Designing a minibinder against a phage integrase family protein

The target is a phage integrase family protein from Actinomycetes, possibly a single domain of it.

Target sequence: MLAPSEVDALRAALRTHRDRAMLEAMLLGGLRRCEVLGLRLADADAGQRRLFVAEGKGGRQRIVPVSARFFASLGKYLDQERPPSATTERVFVVLKGPRRGAPLSAAGVDEIFDGARLGRT

Starting binder sequence: MREEELREALERIERAGSAEEFFYLLFSISDDLPDLSSEERKEVYRVLLRAFRRIAREARRRR

The two are predicted to dock like this:
């Protein structure tokens, strides 16, 4: 079981509120990568502290209660990092480079990982 | 996820040198975590916790 201080230290070491929110969605909400990347702005209900997460092929949604911590990170990301010019309904978008504002894809995450290993971000 | 691929992913996580590297490695396997057997999940959690705690300790020390 993770200690709260350990979670806080890891969160503080991530450089963007986007990555903090994504981490919290996985750890606190149990979301898969595809569910995190597929999350839409309309699916996040900060007032009720829940996410509407689409099931794969079934098209059904499940309701996932998620802690205030996730919504705090999400709010900072939406206010400070997500480009207002983004035209997608997806929550999580590319923050740098020529694809800034486009939906973050699994391939885009892999490129960020390669950049982190090589000292780029 | 095949057992080989899981073992390789866990080794990469064990060697992760930064919080960003750990996060993106964790993120890369997260689609497969719900489908693991009970025994596989226990092993994955042990490795994740060990690496997570090491990285968190190192991040605090760098202040």
């Amino acid at each position: 079981m993770l200690a709260p201080s350990e979670v806080d230290a890891l969160r503080a070491a991530l450089r963007t509120h986007r990555d903090r929110a994504m981490l919290e969605a996985m750890l606190l909400g149990g979301l898969r990568r595809c569910e995190v990347l597929g999350l839409r702005l309309a699916d996040a209900d900060a007032g009720q502290r829940r996410l509407f997460v689409a099931e794969g092929k079934g098209g059904r949604q499940r309701i996932v209660p998620v802690s205030a911590r996730f919504f705090a990170s999400l709010g900072k990301y939406l206010d400070q990092e997500r480009p207002p010019s983004a035209t997608t309904e997806r929550v999580f978008v590319v923050l740098k480079g020529p694809r800034r504002g486009a939906p973050l894809s699994a391939a885009g995450v892999d490129e960020i990982f390669d950049g982190a290993r090589l000292g780029r971000t | 996820m095949r057992e080989e691929e899981l073992r390789e992913a866990l080794e990469r996580i064990e060697r992760a040198g930064s919080a960003e590297e750990f996060f993106y490695l964790l993120f890369s396997i997260s689609d497969d975590l719900p489908d693991l057997s009970s025994e596989e999940r226990k092993e994955v959690y042990r490795v994740l916790l060990r690496a997570f705690r090491r990285i968190a300790r190192e991040a605090r020390r760098r202040r």

Every structure and binding outcome described here comes from computational prediction, and none has been measured.

1. Q: The starting binder is the first template, the design to beat. Its F52, in helix 3, lies against target L2, E6, V7 and L10. What does the mutation F52A do? A: Predicted affinity is much higher, and this becomes the template. A52 touches only target L10, and the binder repositions, with its F22 moving from target L10 to A13 and L14. The bulky ring probably kept the binder from settling against this target helix.

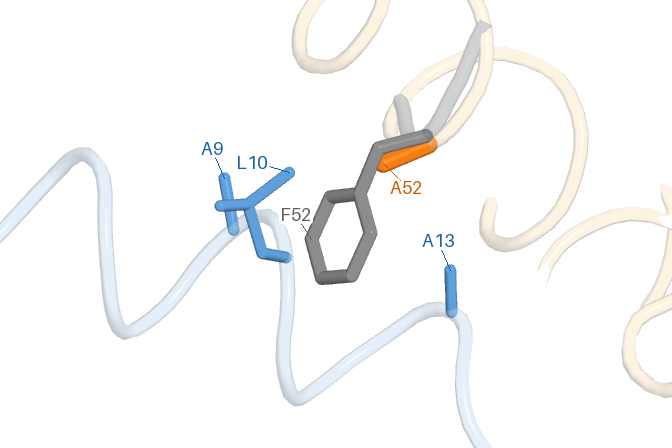
F52A near target A9, L10 and A13, with the old binder laid onto the new pose; old side chains are gray, new ones orange and target residues blue. Here and below, any dashes link polar atoms that lie close in one sampled model; a bond that most other predictions lack is treated as absent in the text.

2. Q: In binder helix 2, S30 touches target M26, while D31 contacts target R32 and holds R33 through a salt bridge and a hydrogen bond to its backbone. How does S30T/D31W fare? A: The predicted effect is strongly negative. T30 still meets M26, but W31 merely rests against R33, and binder S28 loses its bond to that arginine. Removing the acid is the likelier cause, though neither mutation is tested alone.

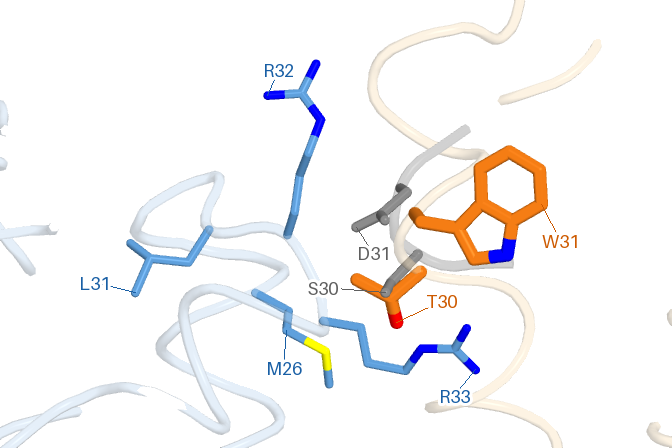
S30T/D31W with target M26, L31, R32 and R33.

3. Q: Binder F23, in helix 2, contacts target L14, D19 and M22, and binder A52 meets target L10. What follows from F23L/A52L? A: Predicted affinity is much lower. Binder L23 touches target D19, M22 and L23, while L52 reaches target L2 as well as L10. The pose changes and binder F22 leaves target A13 and L14. Restoring bulk at 52 may undo the earlier gain, but F23L could contribute.

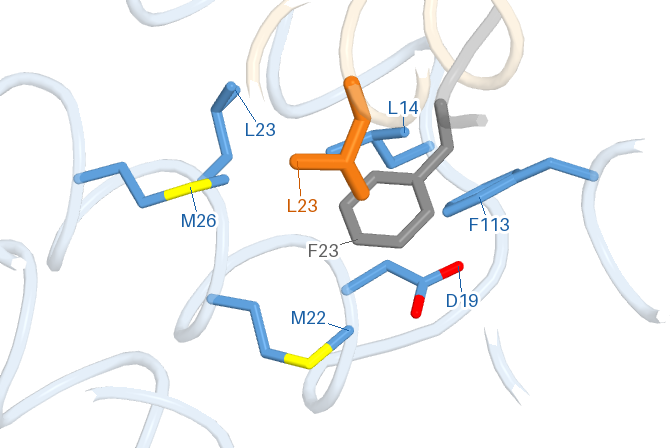
F23L with target L14, D19, M22, L23, M26 and F113.

4. Q: The backbone of binder S28 hydrogen-bonds to target R33, and binder D35, also in helix 2, has no lasting target contact. What about S28N/D35R? A: The template stays, as predicted affinity is far lower. N28 bonds to R33, R35 finds no partner, and binder D31 loses touch with target R32. Asparagine may disturb the fit beside these arginines, or the added positive charge may be unwelcome near them.

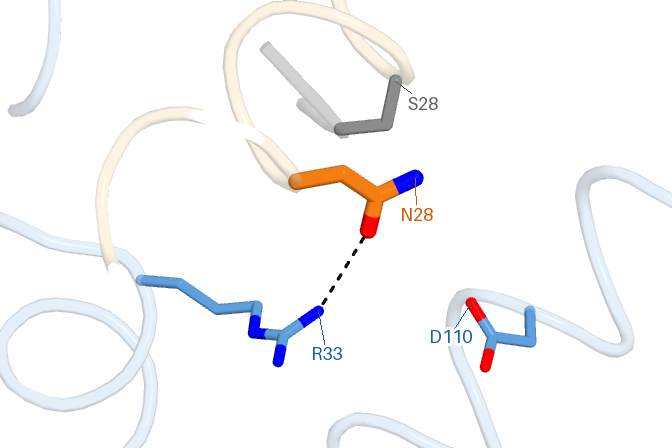
S28N with target R33 and D110.

5. Q: Binder I29 sits in helix 2 without consistently touching the target. Does I29Y matter? A: It does, with a large negative predicted effect. Y29 makes no steady contact either, yet the salt bridges from binder E20 to target R15 and from binder D31 to target R33 disappear. The cause seems indirect, perhaps a disturbance of the binder's own helix packing.

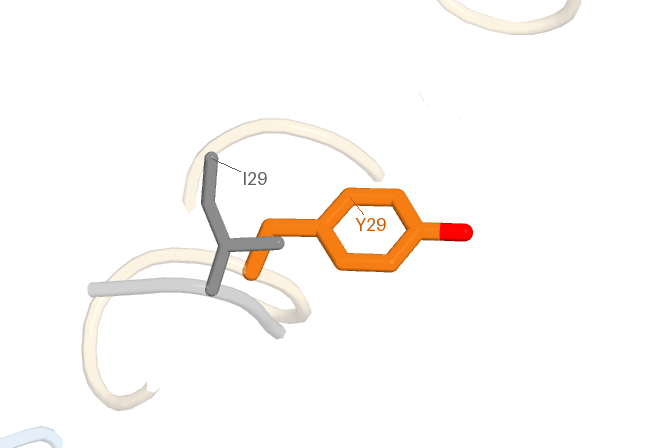
I29Y, with no target residue near enough to draw.

6. Q: Binder E21 in helix 2 rests on target F113, and binder Y45 in helix 3 on target M1 and L2. What is the result of E21D/Y45K? A: Predicted affinity is lower. D21 touches target L118 instead, while K45 keeps L2 and forms a salt bridge with target E6. Elsewhere, binder E20 loses its bridge to target R15, and binder Y24 trades its hydrogen bond with target D110 for one with R18. The new charge pair apparently cannot offset these losses.

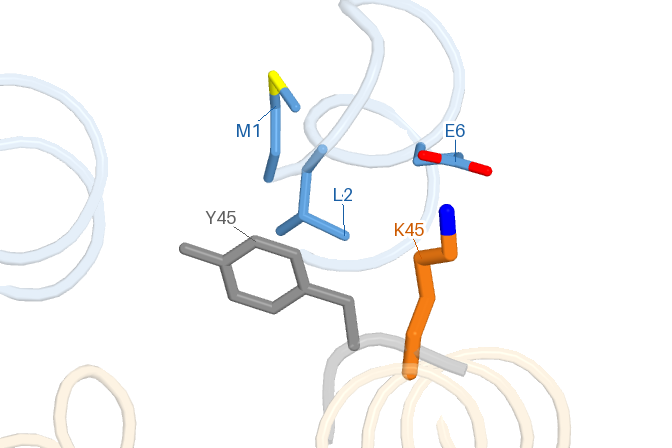
Y45K with target M1, L2 and E6.

7. Q: Binder S28 bonds through its backbone to target R33, and binder R53, in helix 3, leans on target A9. How does S28N/R53V compare with the template? A: Its predicted affinity is much lower. V53 has no steady target contact, N28 bonds to R33, and binder D31 again lets go of target R32. That repeated loss casts suspicion on S28N, although it is never tried by itself.

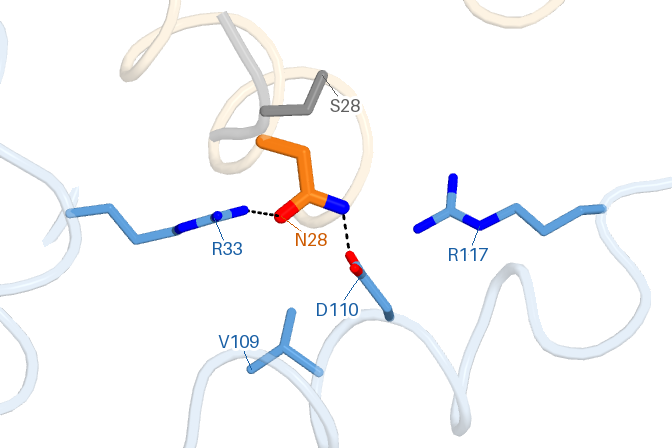
S28N with target R33, V109, D110 and R117.

8. Q: Binder D31 engages target R32 and R33, and binder Y45 covers target M1 and L2. What happens with D31L/Y45R? A: A strongly negative effect is predicted. L31 has no lasting contact with the target, and R45 only grazes M1. Leucine cannot supply the charge or hydrogen bond that suited R33, so, as with D31W, the missing acid is a plausible cause. Losing the tyrosine ring may also count.

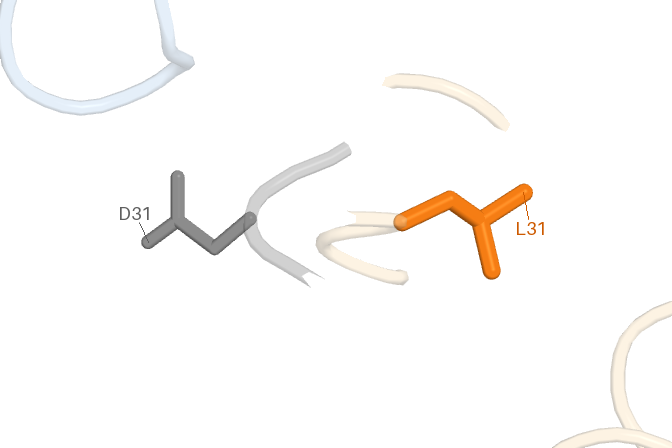
D31L, with the old binder laid onto the new pose and no target residue near enough to draw.

9. Q: In helix 2, binder E21 touches target F113, and binder F22 lies on target A13 and L14. What does E21W/F22I bring? A: It brings much lower predicted affinity. W21 meets target R120 and I22 meets target L10, while the binder shifts and its S28 loses the bond to target R33. Isoleucine may be a poor substitute for the flat ring on A13, but the bulky tryptophan could also drive the shift.

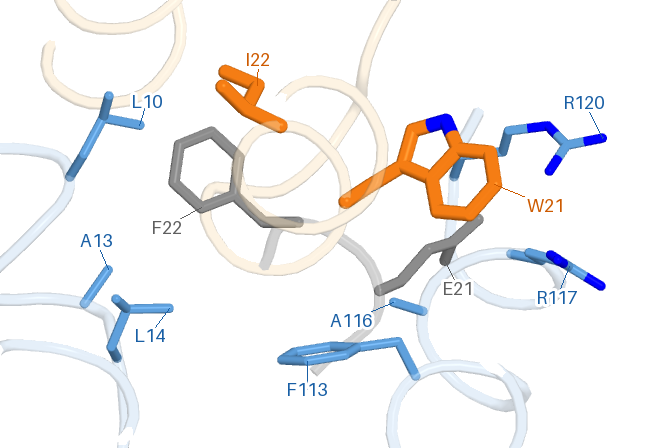
E21W/F22I with target L10, A13, L14, F113 and R120.

10. Q: Binder Y24, in helix 2, sits against target V109, D110 and F113 and hydrogen-bonds to D110. What does removing its hydroxyl with Y24F do? A: Predicted affinity is about the same, and the template is kept. F24 stays on D110 and F113, without the hydrogen bond or the V109 contact. The ring seems to matter more than the hydroxyl.

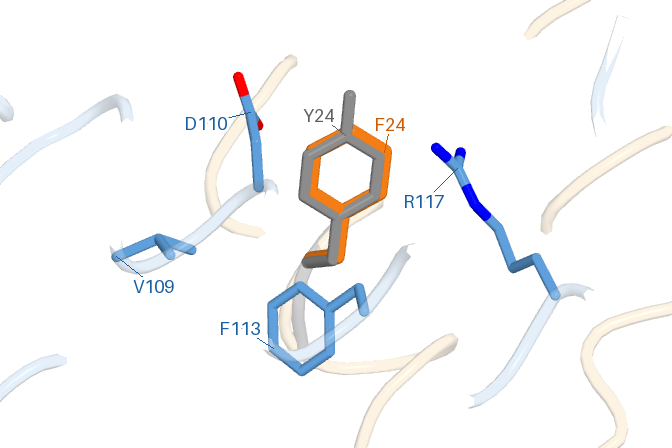
Y24F with target V109, D110, F113 and R117.

11. Q: Binder F27, in helix 2, nestles among target M22, M26, R33, L37 and V109. How does F27W perform? A: The predicted effect is positive, and the mutation joins the template. W27 keeps all those neighbors and also reaches target V36. The larger ring probably fills this mostly hydrophobic pocket more completely.

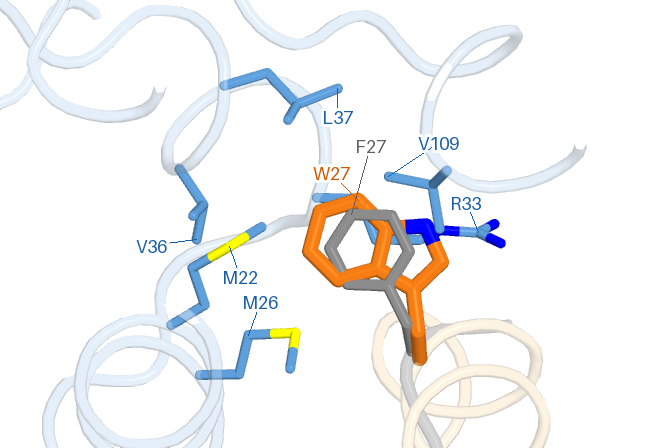
F27W with target M22, M26, R33, V36, L37 and V109.

12. Q: Binder A19, in helix 2, touches target R15. What comes of A19G? A: There is little change in predicted affinity, so alanine stays. G19 only brushes target A13 and L14, which suggests that the methyl group contributes little.

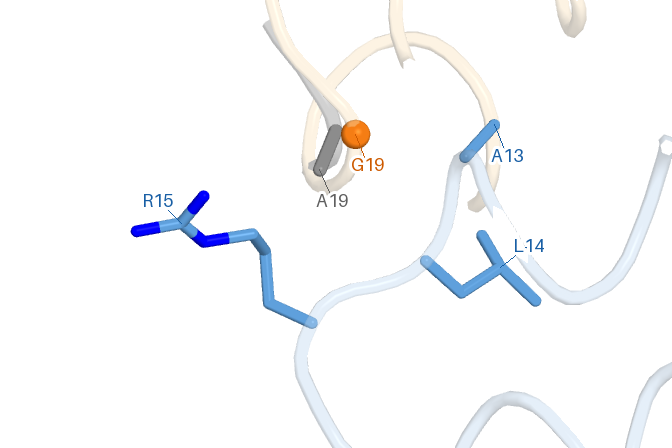
A19G with target A13, L14 and R15.

13. Q: Binder F23 contacts target L14, D19 and M22, and binder S30 touches target M26. What is the effect of F23L/S30V? A: Predicted affinity is higher, and both mutations are carried forward. Binder L23 lies against target D19 and F113, and V30 against target M26 and R33. Binder E20 also gains contact with target F113, and binder L26 with target M26. Valine may suit the nonpolar methionine better than serine, and leucine may let helix 2 settle differently, but the credit cannot be divided. This result makes A52L the stronger suspect in trial 3.

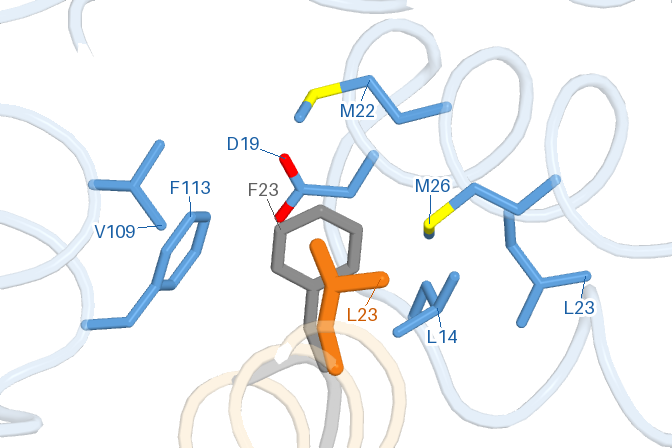
F23L with target L14, D19, M22, L23, M26, V109 and F113.

14. Q: In the current template, binder A19 rests on target L14. How does A19V turn out? A: Predicted affinity is far lower. V19 touches target A13 and L14, but binder F22, R53 and A56 lose hold of target A13, A9 and A12, respectively. Since glycine is tolerated, the branched valine probably acts as a wedge where there is room only for something small.

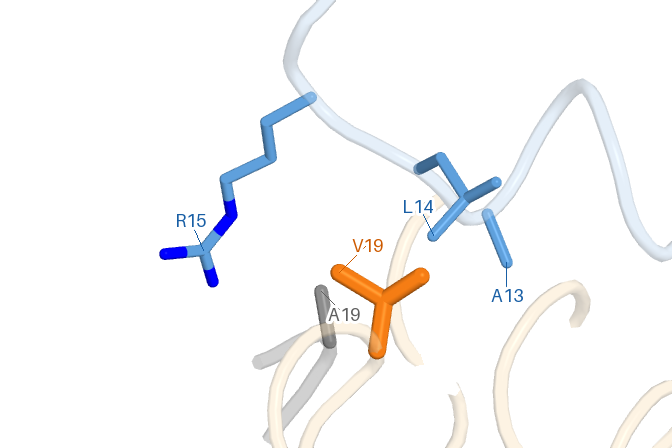
A19V with target A13, L14 and R15.

15. Q: Binder E20, in helix 2, forms a salt bridge with target R15 and touches F113, while binder A59, in helix 3, has no steady target contact. What does E20S/A59E do? A: The predicted effect is negative. S20 keeps F113 and E59 takes over the bridge to R15, but binder Y24 no longer packs against target D110. A bridge from helix 3 may not steady helix 2 as the original did.

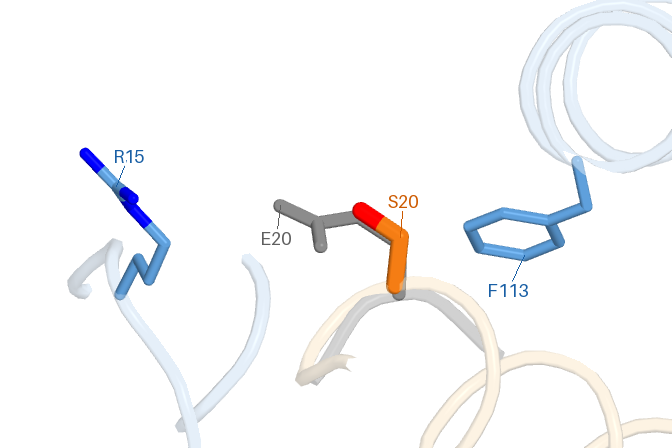
E20S with target R15 and F113.

16. Q: Binder L49, in helix 3, meets target E6 and L10. Does L49V change anything? A: Predicted affinity hardly moves, and the template stands. V49 keeps both contacts, while binder F22 gains target L10 and binder L23 loses target F113. A smaller aliphatic side chain appears sufficient here.

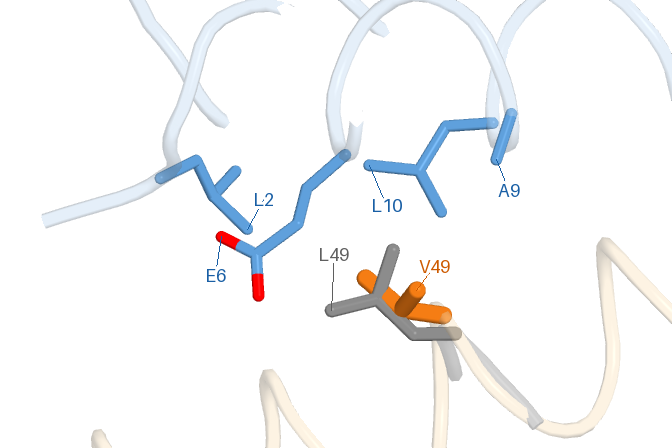
L49V with target L2, E6, A9 and L10.

17. Q: Binder A56, in helix 3, lies beside target A12. What about A56E? A: The predicted effect is neutral, and the mutation is not adopted. E56 still touches A12 and makes no salt bridge. Its charged tip can probably point toward solvent at little cost.

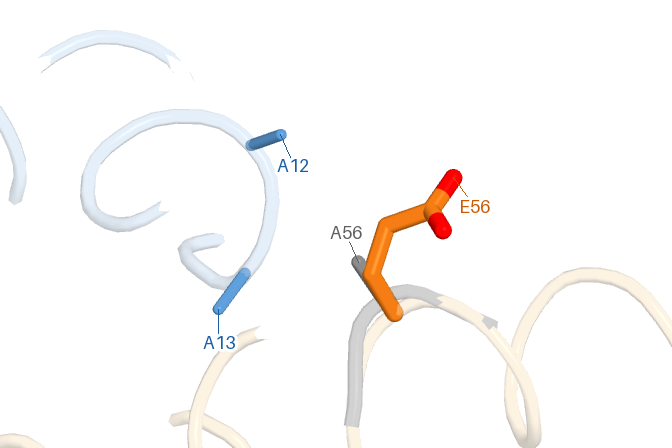
A56E with target A12 and A13.

18. Q: Binder F22 rests on target A13. What happens with F22L? A: Much lower affinity is predicted. L22 contacts target L10 instead, as I22 did, and binder Y24, L26 and L49 lose their packing on target D110, L23 and L10, respectively. This single mutation suggests that the aromatic ring helps seat both binder helices in a way leucine cannot.

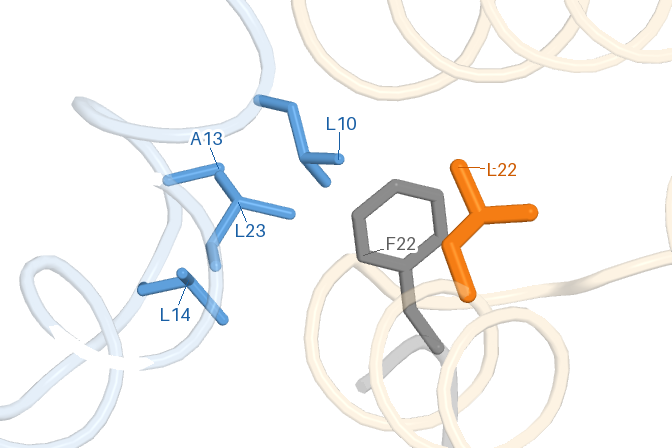
F22L with target L10, A13, L14 and L23.

19. Q: Binder Y24 packs against target V109, D110 and F113, with a hydrogen bond to D110, and binder L49 touches target E6 and L10. How does Y24K/L49W fare? A: The predicted effect is strongly negative. K24 keeps only F113 and brings its positive charge close to target R117, while W49 moves to target L2. The pose shifts, and binder F22 leaves target A13. Charge repulsion, the lost ring at 24 and crowding at 49 are all possible causes.

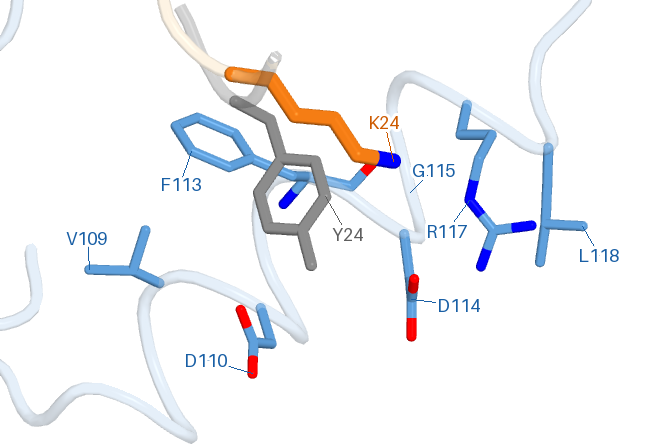
Y24K with target V109, D110, F113 and R117.

The best design overall is the template from trial 13. It carries F23L/F27W/S30V/F52A, has a confidently modelled interface, and is predicted to bind much more strongly than the starting binder.

Final binder sequence: MREEELREALERIERAGSAEEFLYLLWSIVDDLPDLSSEERKEVYRVLLRAARRIAREARRRR

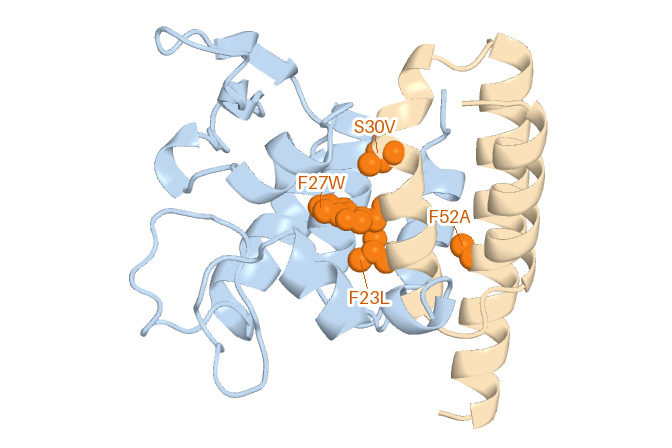
The final complex, with the target pale blue, the binder pale orange and side chains that differ from the start shown as orange spheres.

What does this target want from a binder? The predictions favor a hydrophobic center on helix 2, with a large aromatic at binder position 27, preferably tryptophan, in the pocket of target M22, M26, R33, V36, L37 and V109. They favor phenylalanine at 22 over target A13, tyrosine or phenylalanine at 24 against target D110 and F113, and leucine at 23 paired with valine at 30. Flanking acids also appear useful, with binder E20 facing target R15 and binder D31 facing target R33, although these were replaced only alongside other mutations.

Along the target helix bearing E6, L10 and A13, the predictions favor modest side chains: alanine at binder position 52, alanine or glycine at 19, and leucine or valine at 49. They disfavor bulk at 19 or 52, an aliphatic residue at 22, and tyrosine at 29, even though that position makes no steady target contact. On evidence from paired mutations only, they also argue against asparagine at 28, lysine at 24, tryptophan at 49 and a positive charge in place of binder Y45.